Nanobody variants against a Lactobacillaceae DUF2969 family protein

The target was a DUF2969 family protein from Lactobacillaceae, possibly a single domain of it. The site comprised its N-terminal stretch, the strand that follows, and a C-terminal helix. All structures and binding outcomes here came from computer models, and none was measured.

Target sequence: MSKKNQNFTVTLSDEENQTQVKVNDNLVGIIQKNGDIFVGFVGEQRVISSAASVEEALNAILANYNLYH

Starting nanobody (VHH): DVQLVESGGGSVQAGGSLRLSCAASGKTSSIYQMGWFRQAPGKEREGVAAGSTISGSTYYADSVKGRFTVSLDNAENTVYLQMNSLKPEDTALYYCAAFVLVGSSGRYRIYTYYWGQGTQVTVSS

Predicted structure:
């Protein structure tokens, strides 16, 4: 039987030129819209260069974060 | 709920290879990532490799890059871990994990992990 952990709350907060991604109120990444695509960052590292949606960019940021945390 | 069943663990000598499999069942449409974590005796659990069900992108811990390959079969809701060039330091209980969206509202998302029971990998010198 699989075990379930506690929930992770992820918040998207719009800033002037980007969307901040927070996990349990801690900033973990940002998403920037560039024309019709989305670019995702964890710190200064670009973890996805041309996501088709905010959800795809968010997923890439969270995958990078979850691996090391 | 999501159920995860791992298989493929075992014992090999250093330099050997193993392939782990993990099949998900239940509410699998909400799975956003699948991956592998491991825990050796006396050590903290650490992430090994993961894949996105949305983009297909894969991610690896530095200690396994170049040696391990994670892959997803979304049609079968199955994640694999190909482990090559195994070292004694890779000895651990390996857990399959699924990262699942359980709620969303506008600007926020609620996720949780589901975990398998683990499969033992033992690498002897």

Residues are numbered sequentially along each chain, without an antibody numbering scheme. The starting nanobody laid CDR3 along the target's Asn5 to Leu12, while CDR1 and CDR2 met the helix around Asn59. Each variant was made from, and compared with, the best design so far, called the template. Substitutions are always in the binder.

1. Ile110Leu + Tyr113Pro changed CDR3. Ile110 had rested on target Asn7, while Tyr113 paired with the Asn5 backbone, touched Phe8 and hydrogen-bonded to Asn66. The pair was computed to be unfavorable and was dropped. The pose shifted, with Leu110 now reaching target Phe8, Val10 and Leu62, and Pro113 making no lasting contact. Proline lacks both an aromatic ring and a backbone NH, which may have loosened this end of the loop.

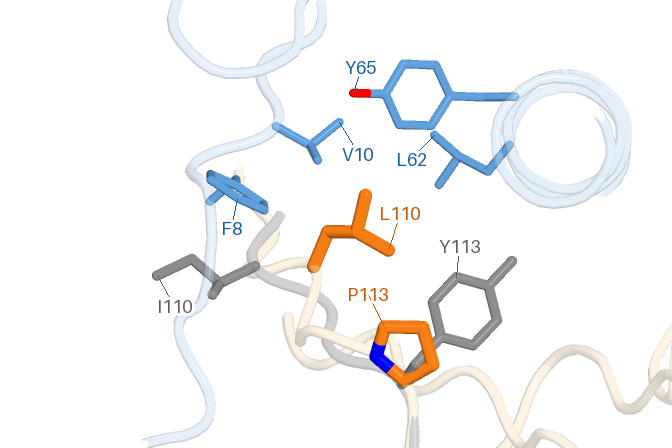
Ile110Leu + Tyr113Pro near target Phe8, Val10, Leu62 and Tyr65, with the template laid onto the variant's pose, old side chains gray, new ones orange and target residues blue. Here and below, any dashes link polar atoms that lie close in one sampled model; the text follows the consensus of the predictions, so the two can differ.

2. Ile110Leu was tried alone, at the residue lying against target Asn7. Predicted binding was essentially unchanged, and the template stayed. Leucine kept the same contact, so this spot seemed indifferent to the branching of the side chain. That pointed to proline as the likely problem in variant 1.

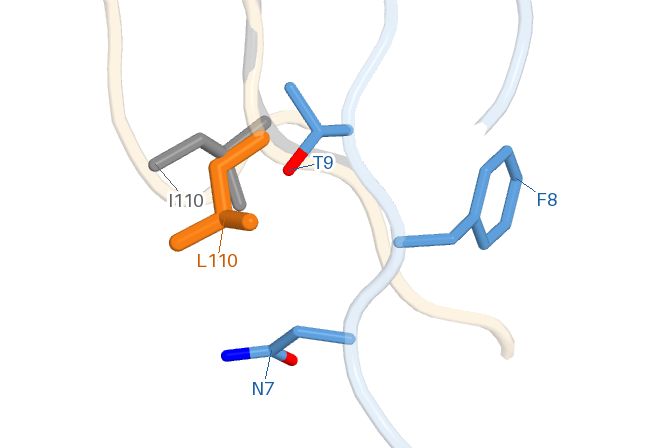
Ile110Leu beside target Asn7, Phe8 and Thr9.

3. Arg107His replaced a CDR3 residue that paired with the backbone of target Leu12 and formed a salt bridge with Asp14. It was computed to be neutral and was not kept. Histidine preserved the backbone bond without the salt bridge, suggesting that this charge pair contributed little.

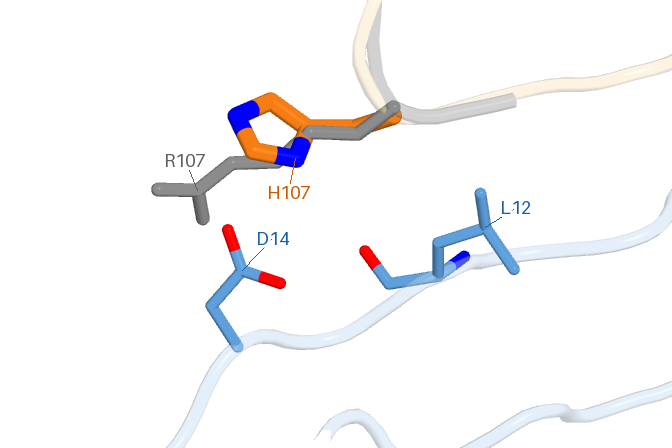
Arg107His with target Leu12 and Asp14.

4. Ser52Asp + Ile54Tyr altered CDR2, where Ser52 had hydrogen-bonded to target Asn59 and Ile54 had only grazed it. This variant was expected to be a stronger binder and became the template. Asp52 kept the bond, while Tyr54 found no stable partner. In CDR3, Arg109 gained contact with target Leu58 and Tyr111 with Phe8, although Tyr113 lost its hold on Phe8 and Asn66. A carboxylate may accept the Asn59 amide's hydrogen bond better than a hydroxyl does, but neither substitution was tested alone.

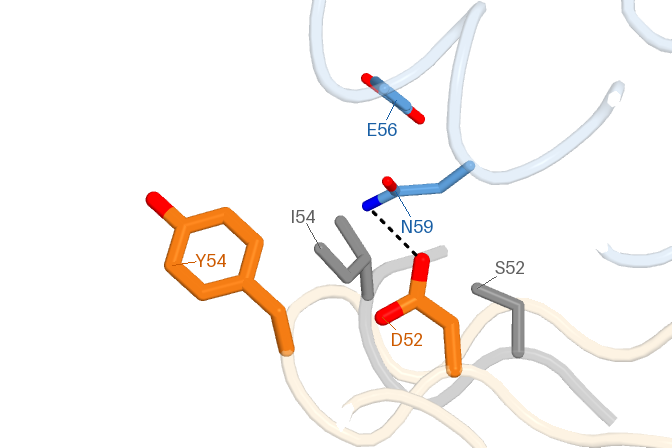
Ser52Asp + Ile54Tyr near target Glu56 and Asn59.

5. Tyr111Ile + Tyr114Leu exchanged two CDR3 rings for aliphatic side chains. Tyr111 had paired with the backbone of target Phe8 and covered Phe8, Val10 and Leu62, and Tyr114 had leaned on Lys4. The combination was computed to be strongly unfavorable and was discarded. Ile111 retained only the backbone bond, and Leu114 lay against target Asn5. Isoleucine was probably too short to cover the hydrophobic surface between strand and helix, though the second substitution may have contributed.

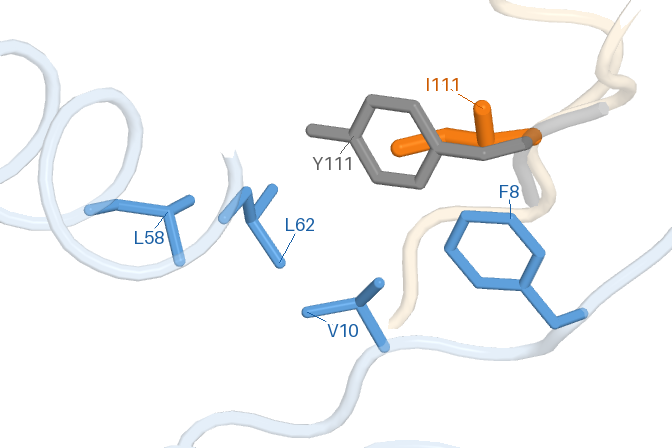
Tyr111Ile with target Phe8, Val10, Leu58 and Leu62.

6. Arg109Asp reversed a charge in CDR3. The arginine had paired with the backbone of target Val10, touched Leu58 and formed a salt bridge with Glu55. A much weaker binder was expected, and the template was retained. Asp109 kept only the backbone bond, and binder Asp52 lost its bond to target Asn59. The likely cost was twofold: a negative charge near the target's Glu55, and a side chain too short to reach Leu58.

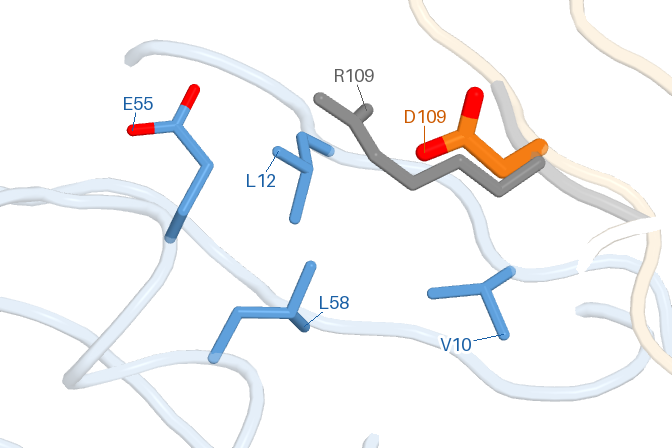
Arg109Asp near target Val10, Leu12, Glu55 and Leu58.

7. Tyr113Phe removed the hydroxyl from a residue that now rested on target Asn5 and paired with its backbone. The substitution was computed to be favorable and was carried forward. The pose shifted, bringing Phe113 against target Phe8, binder Tyr32 against Glu55, and both Tyr32 and Gln33 into hydrogen bonds with Asn59. CDR3 slid along the strand, so that Tyr111 paired with target Val10 in place of Phe8. The benefit probably came from this new seating as a whole.

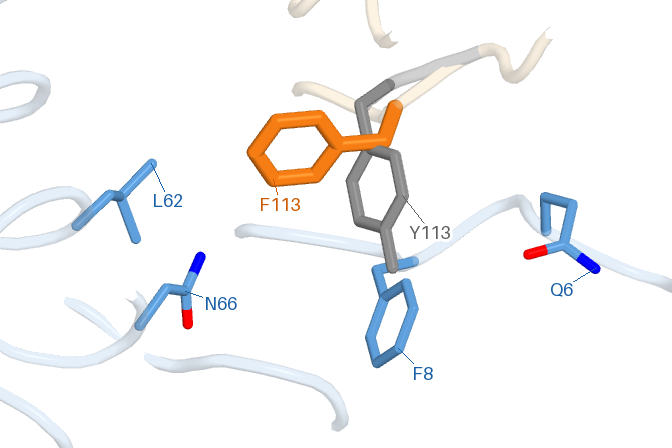
Tyr113Phe near target Gln6, Phe8, Leu62 and Asn66, with the template laid onto the variant's pose.

8. Phe99Trp + Phe113Tyr enlarged two CDR3 rings. Phe99 had sat against target Val10, Leu58 and Leu62, and Phe113 against Phe8. The variant was expected to be a weaker binder and was set aside. Trp99 left the hydrophobic patch for target Asn66, Tyr113 returned to Asn5, and the recently gained CDR1 contacts disappeared as the pose moved. Tryptophan may have been too bulky for the patch, though its effect was not isolated.

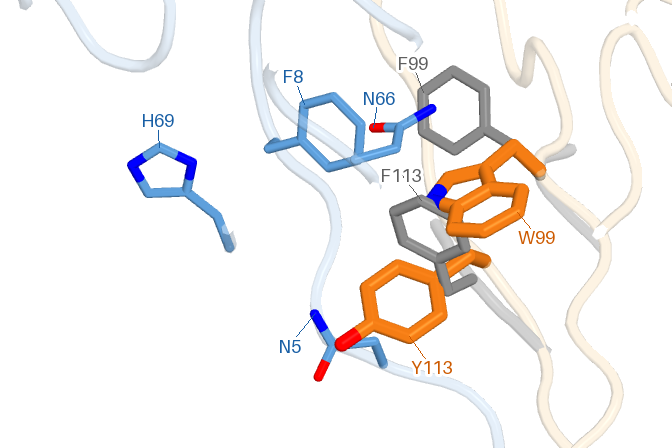
Phe99Trp + Phe113Tyr with target Asn5, Phe8, Asn66 and His69, the template laid onto the variant's pose.

9. Tyr59Asn + Tyr111Trp changed CDR2 and CDR3 together. Binder Tyr59 had covered target Ala60 and Ala63. Tyr111, besides pairing with Val10, had nestled among Leu12, Glu55 and Leu58 and hydrogen-bonded to Glu55. The pair was computed to be highly unfavorable and was rejected. No reliable pose emerged, so the contacts could not explain the result. Uncovering the alanines and crowding the space around binder position 111 were both plausible causes.

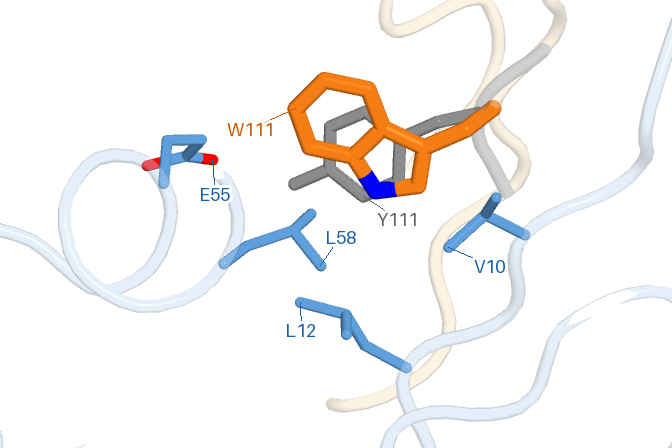
Tyr111Trp near target Val10, Leu12, Glu55 and Leu58, with the variant laid onto the template's pose.

10. Tyr59Phe + Tyr114Lys altered the CDR2 ring over target Ala60 and Ala63 and a CDR3 residue that no longer had a steady contact. Expected binding stayed about level, so the template stood. Phe59 covered both alanines and also touched target Asn59, while Lys114 remained free. The flat ring apparently served this part of the helix without needing a hydroxyl.

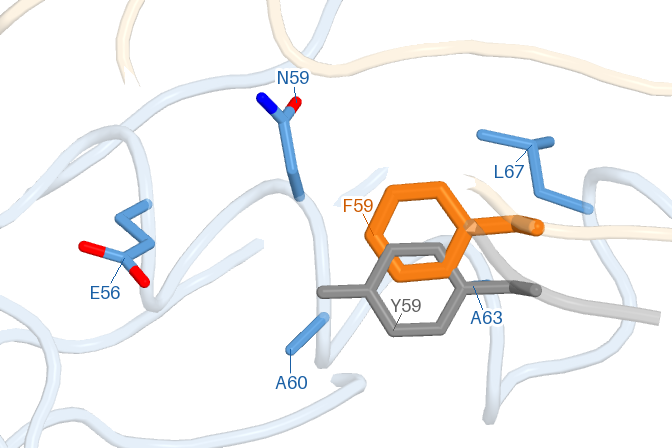
Binder Tyr59Phe against target Glu56, Asn59, Ala60, Ala63 and Leu67.

11. In Ser55Gln + Phe113Tyr, the old CDR2 serine had sat against target Glu56 and the phenylalanine against Phe8. This variant was expected to be a far weaker binder and was not pursued. Tyr113 stayed on Phe8 and added a hydrogen bond to target Asn66, but Gln55 only brushed Ala52 and Glu56. Binder Gln33 and Asp52 both lost their bonds to target Asn59, suggesting that the longer glutamine disturbed the fit against the helix.

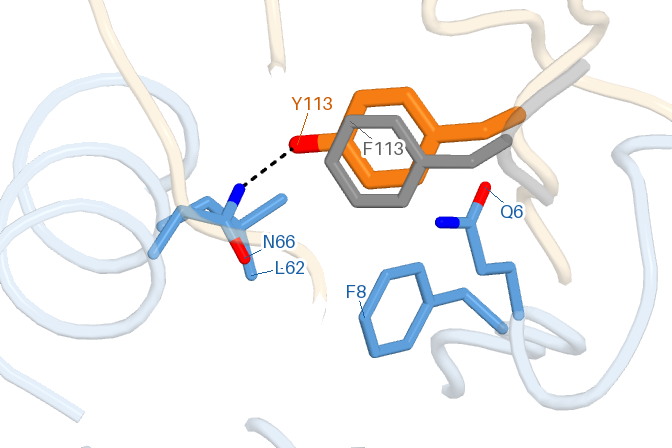
Phe113Tyr with target Gln6, Phe8, Leu62 and Asn66.

12. Phe99Leu + Phe113Tyr again replaced the rings that touched target Val10, Leu58 and Leu62 (from position 99) and Phe8 (from position 113). The combination was computed to be favorable and became the template. Leu99 touched only Leu62, while Tyr113 lay on Phe8, paired with its backbone and hydrogen-bonded to Asn66. In the framework, Phe37 reached target Phe8 and Gly47 bonded to the Asn66 backbone. The smaller leucine may have allowed closer seating. Since variants 8 and 11 also carried Phe113Tyr, the outcome appeared to depend on its partner substitution.

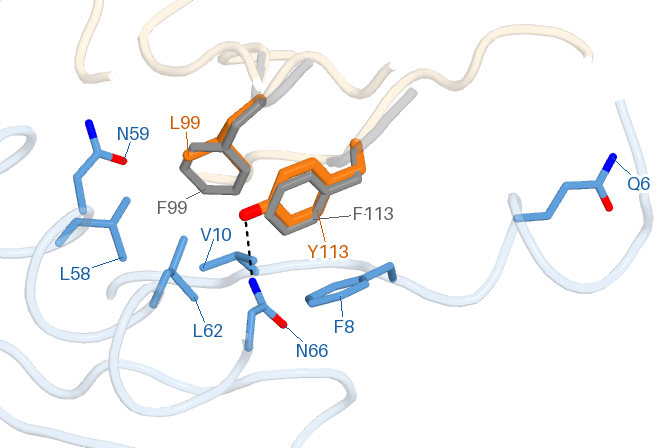
Phe99Leu + Phe113Tyr among target Gln6, Phe8, Val10, Leu58, Asn59, Leu62 and Asn66.

13. Tyr108Lys replaced a CDR3 ring lying against target Ser13. The computed effect was negligible, and the template was unchanged. Lysine kept that contact, although neighboring Arg107 lost its hydrogen bond to Ser13 and its salt bridge with target Glu15. This end of the strand seemed to ask little of the binder's side chains.

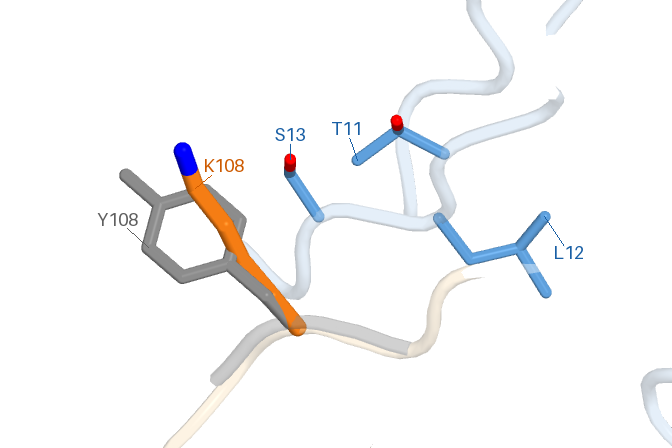
Tyr108Lys beside target Thr11, Leu12 and Ser13.

14. Arg109Ile + Tyr113Leu made two CDR3 positions aliphatic. Arg109 had paired with the backbone of target Leu12, lain against Leu12 and Val54, and formed a salt bridge with Asp14, while Tyr113 had held Phe8 and Asn66. The result was computed to be strongly unfavorable, and neither was kept. The loop slipped back, with Ile109 pairing with target Val10 and Leu113 scarcely reaching Lys4 and Asn5. Binder Tyr32 also lost Glu55 and Asn59. Losing the charge and the ring together probably left too little to hold the loop in register.

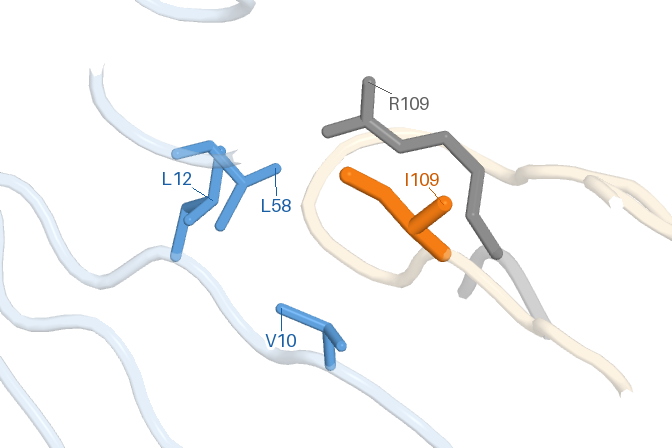
Arg109Ile near target Val10, Leu12 and Leu58, with the template laid onto the variant's pose.

15. Tyr111Thr shortened the side chain that lay among target Leu12, Glu55 and Leu58 and hydrogen-bonded to Glu55. The variant was expected to be a much weaker binder and was discarded. The model could not place it with confidence. Threonine has a hydroxyl but lacks tyrosine's reach and flat surface. Together with the isoleucine and tryptophan variants, this single substitution suggested that the position needed a close match to tyrosine's shape.

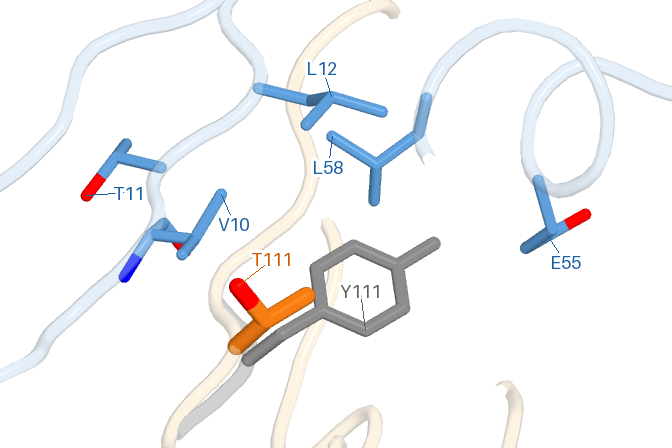
Tyr111Thr near target Val10, Thr11, Leu12, Glu55 and Leu58, with the variant laid onto the template's pose.

16. Arg109Met + Tyr113Trp replaced the arginine at target Leu12, Val54 and Asp14 and the tyrosine at Phe8 and Asn66. These substitutions were computed to be markedly unfavorable and were dropped. The pose slipped again. Met109 touched Val10 and Leu12 but made no salt bridge, and Trp113 touched Phe8 and Asn66 without the former hydrogen bonds. Hydrophobic contact alone apparently could not replace the polar interactions, though the two effects could not be separated.

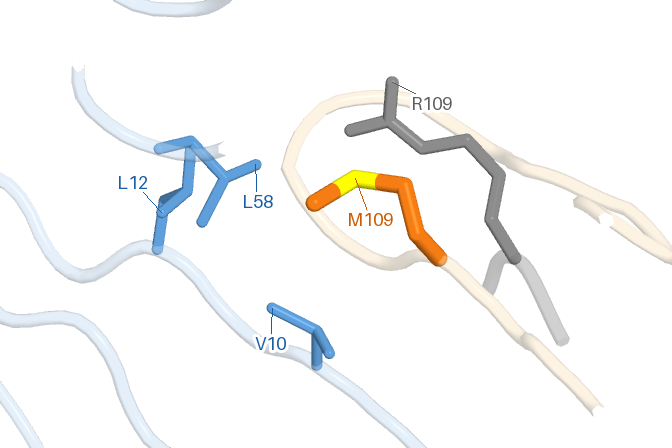
Arg109Met with target Val10, Leu12 and Leu58, the template laid onto the variant's pose.

17. Tyr32Trp + Tyr113Arg changed CDR1 and CDR3. Tyr32 had leaned on target Glu55 and bonded through its backbone to Asn59, and Tyr113 had engaged Phe8 and Asn66. A far weaker binder was expected, so the template remained. In a shifted pose, Trp32 merely touched Asn59, and Arg113 kept a bond to Asn66 but left Phe8, as did binder Phe37. Loss of the aromatic cluster around target Phe8 was a likely cause, although the bulkier Trp32 may have shared in it.

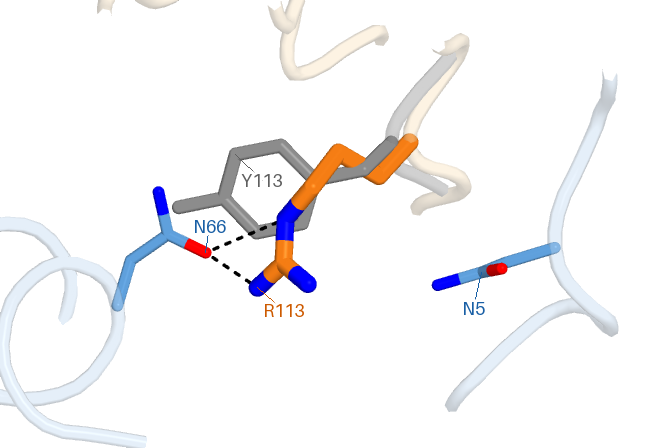
Tyr113Arg near target Asn5 and Asn66, with the template laid onto the variant's pose.

18. Arg107Ile replaced a residue that now hydrogen-bonded to target Ser13, lay against Asp14 and paired with its backbone, and formed a salt bridge with Glu15. It was computed to be roughly neutral and was not adopted. Isoleucine kept only the interactions with Asp14. As with histidine earlier, backbone pairing seemed to matter more here than charge.

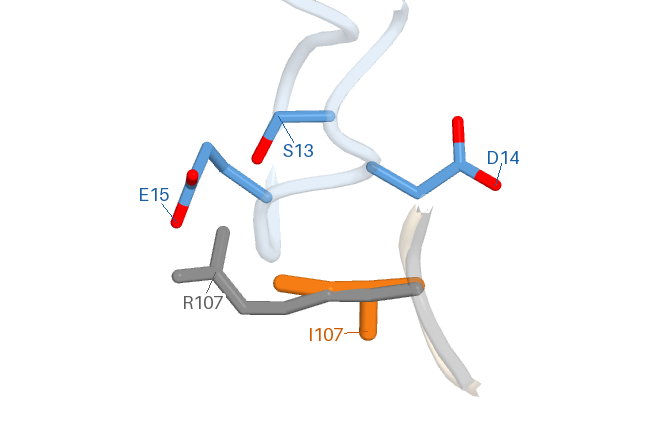
Arg107Ile beside target Ser13, Asp14 and Glu15.

19. Tyr32Phe removed the hydroxyl from the CDR1 residue that rested on target Glu55 and bonded through its backbone to Asn59. No appreciable change in binding was expected, and the template was kept. Phenylalanine preserved both interactions, suggesting that the hydroxyl was dispensable.

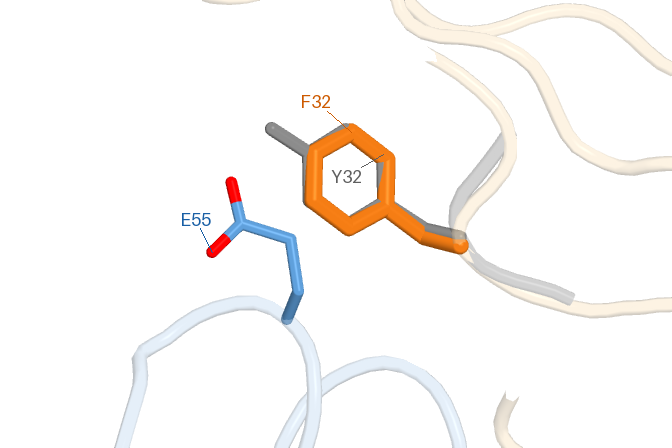
Tyr32Phe against target Glu55.

The best design was variant 12, which carried Ser52Asp + Ile54Tyr + Phe99Leu, with position 113 restored to tyrosine. It was expected to be a much stronger binder than the starting nanobody, and its interface was modelled with confidence.

Final sequence: DVQLVESGGGSVQAGGSLRLSCAASGKTSSIYQMGWFRQAPGKEREGVAAGDTYSGSTYYADSVKGRFTVSLDNAENTVYLQMNSLKPEDTALYYCAALVLVGSSGRYRIYTYYWGQGTQVTVSS

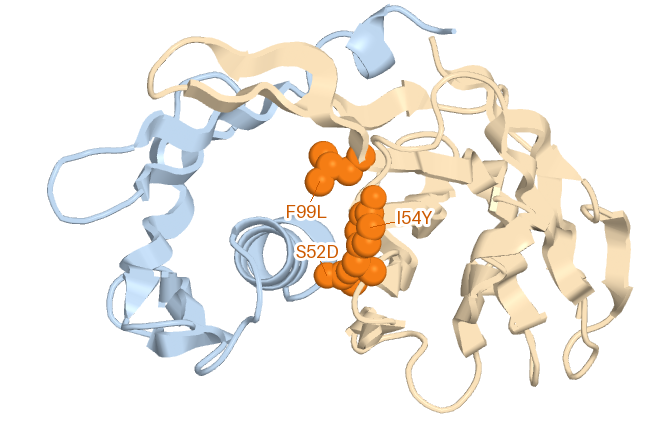
The whole final complex, with the target pale blue, the binder pale orange and side chains that differ from the start as orange spheres.

The predictions favored a CDR3 that paired with the target's backbone from Phe8 to Asp14 and anchored itself with alternating side chains. At binder position 109 they favored arginine, long enough to cover nonpolar residues and reach an acidic one. At 111 they favored tyrosine, fitted among target Leu12, Glu55 and Leu58. At 113 they favored a ring against target Phe8, either phenylalanine or, alongside Leu99, a tyrosine that also bonded to Asn66.

On the helix, the favored arrangement had binder Gln33 and Asp52 hydrogen-bonding to target Asn59, tyrosine or phenylalanine at binder positions 32 and 59, a small Ser55 against target Glu56, and Leu99 against target Leu62. Binder positions 107, 108, 110 and 114 tolerated the conservative or peripheral changes of the neutral variants.

The clearest things to avoid, by these predictions, were a negative charge at 109 and a small side chain at 111. Uncharged residues at 109, non-aromatic residues at 113, glutamine at 55, and tryptophan at 32, 99, 111 or 113 also appeared in disfavored variants, but only in pairs, so those warnings were less certain.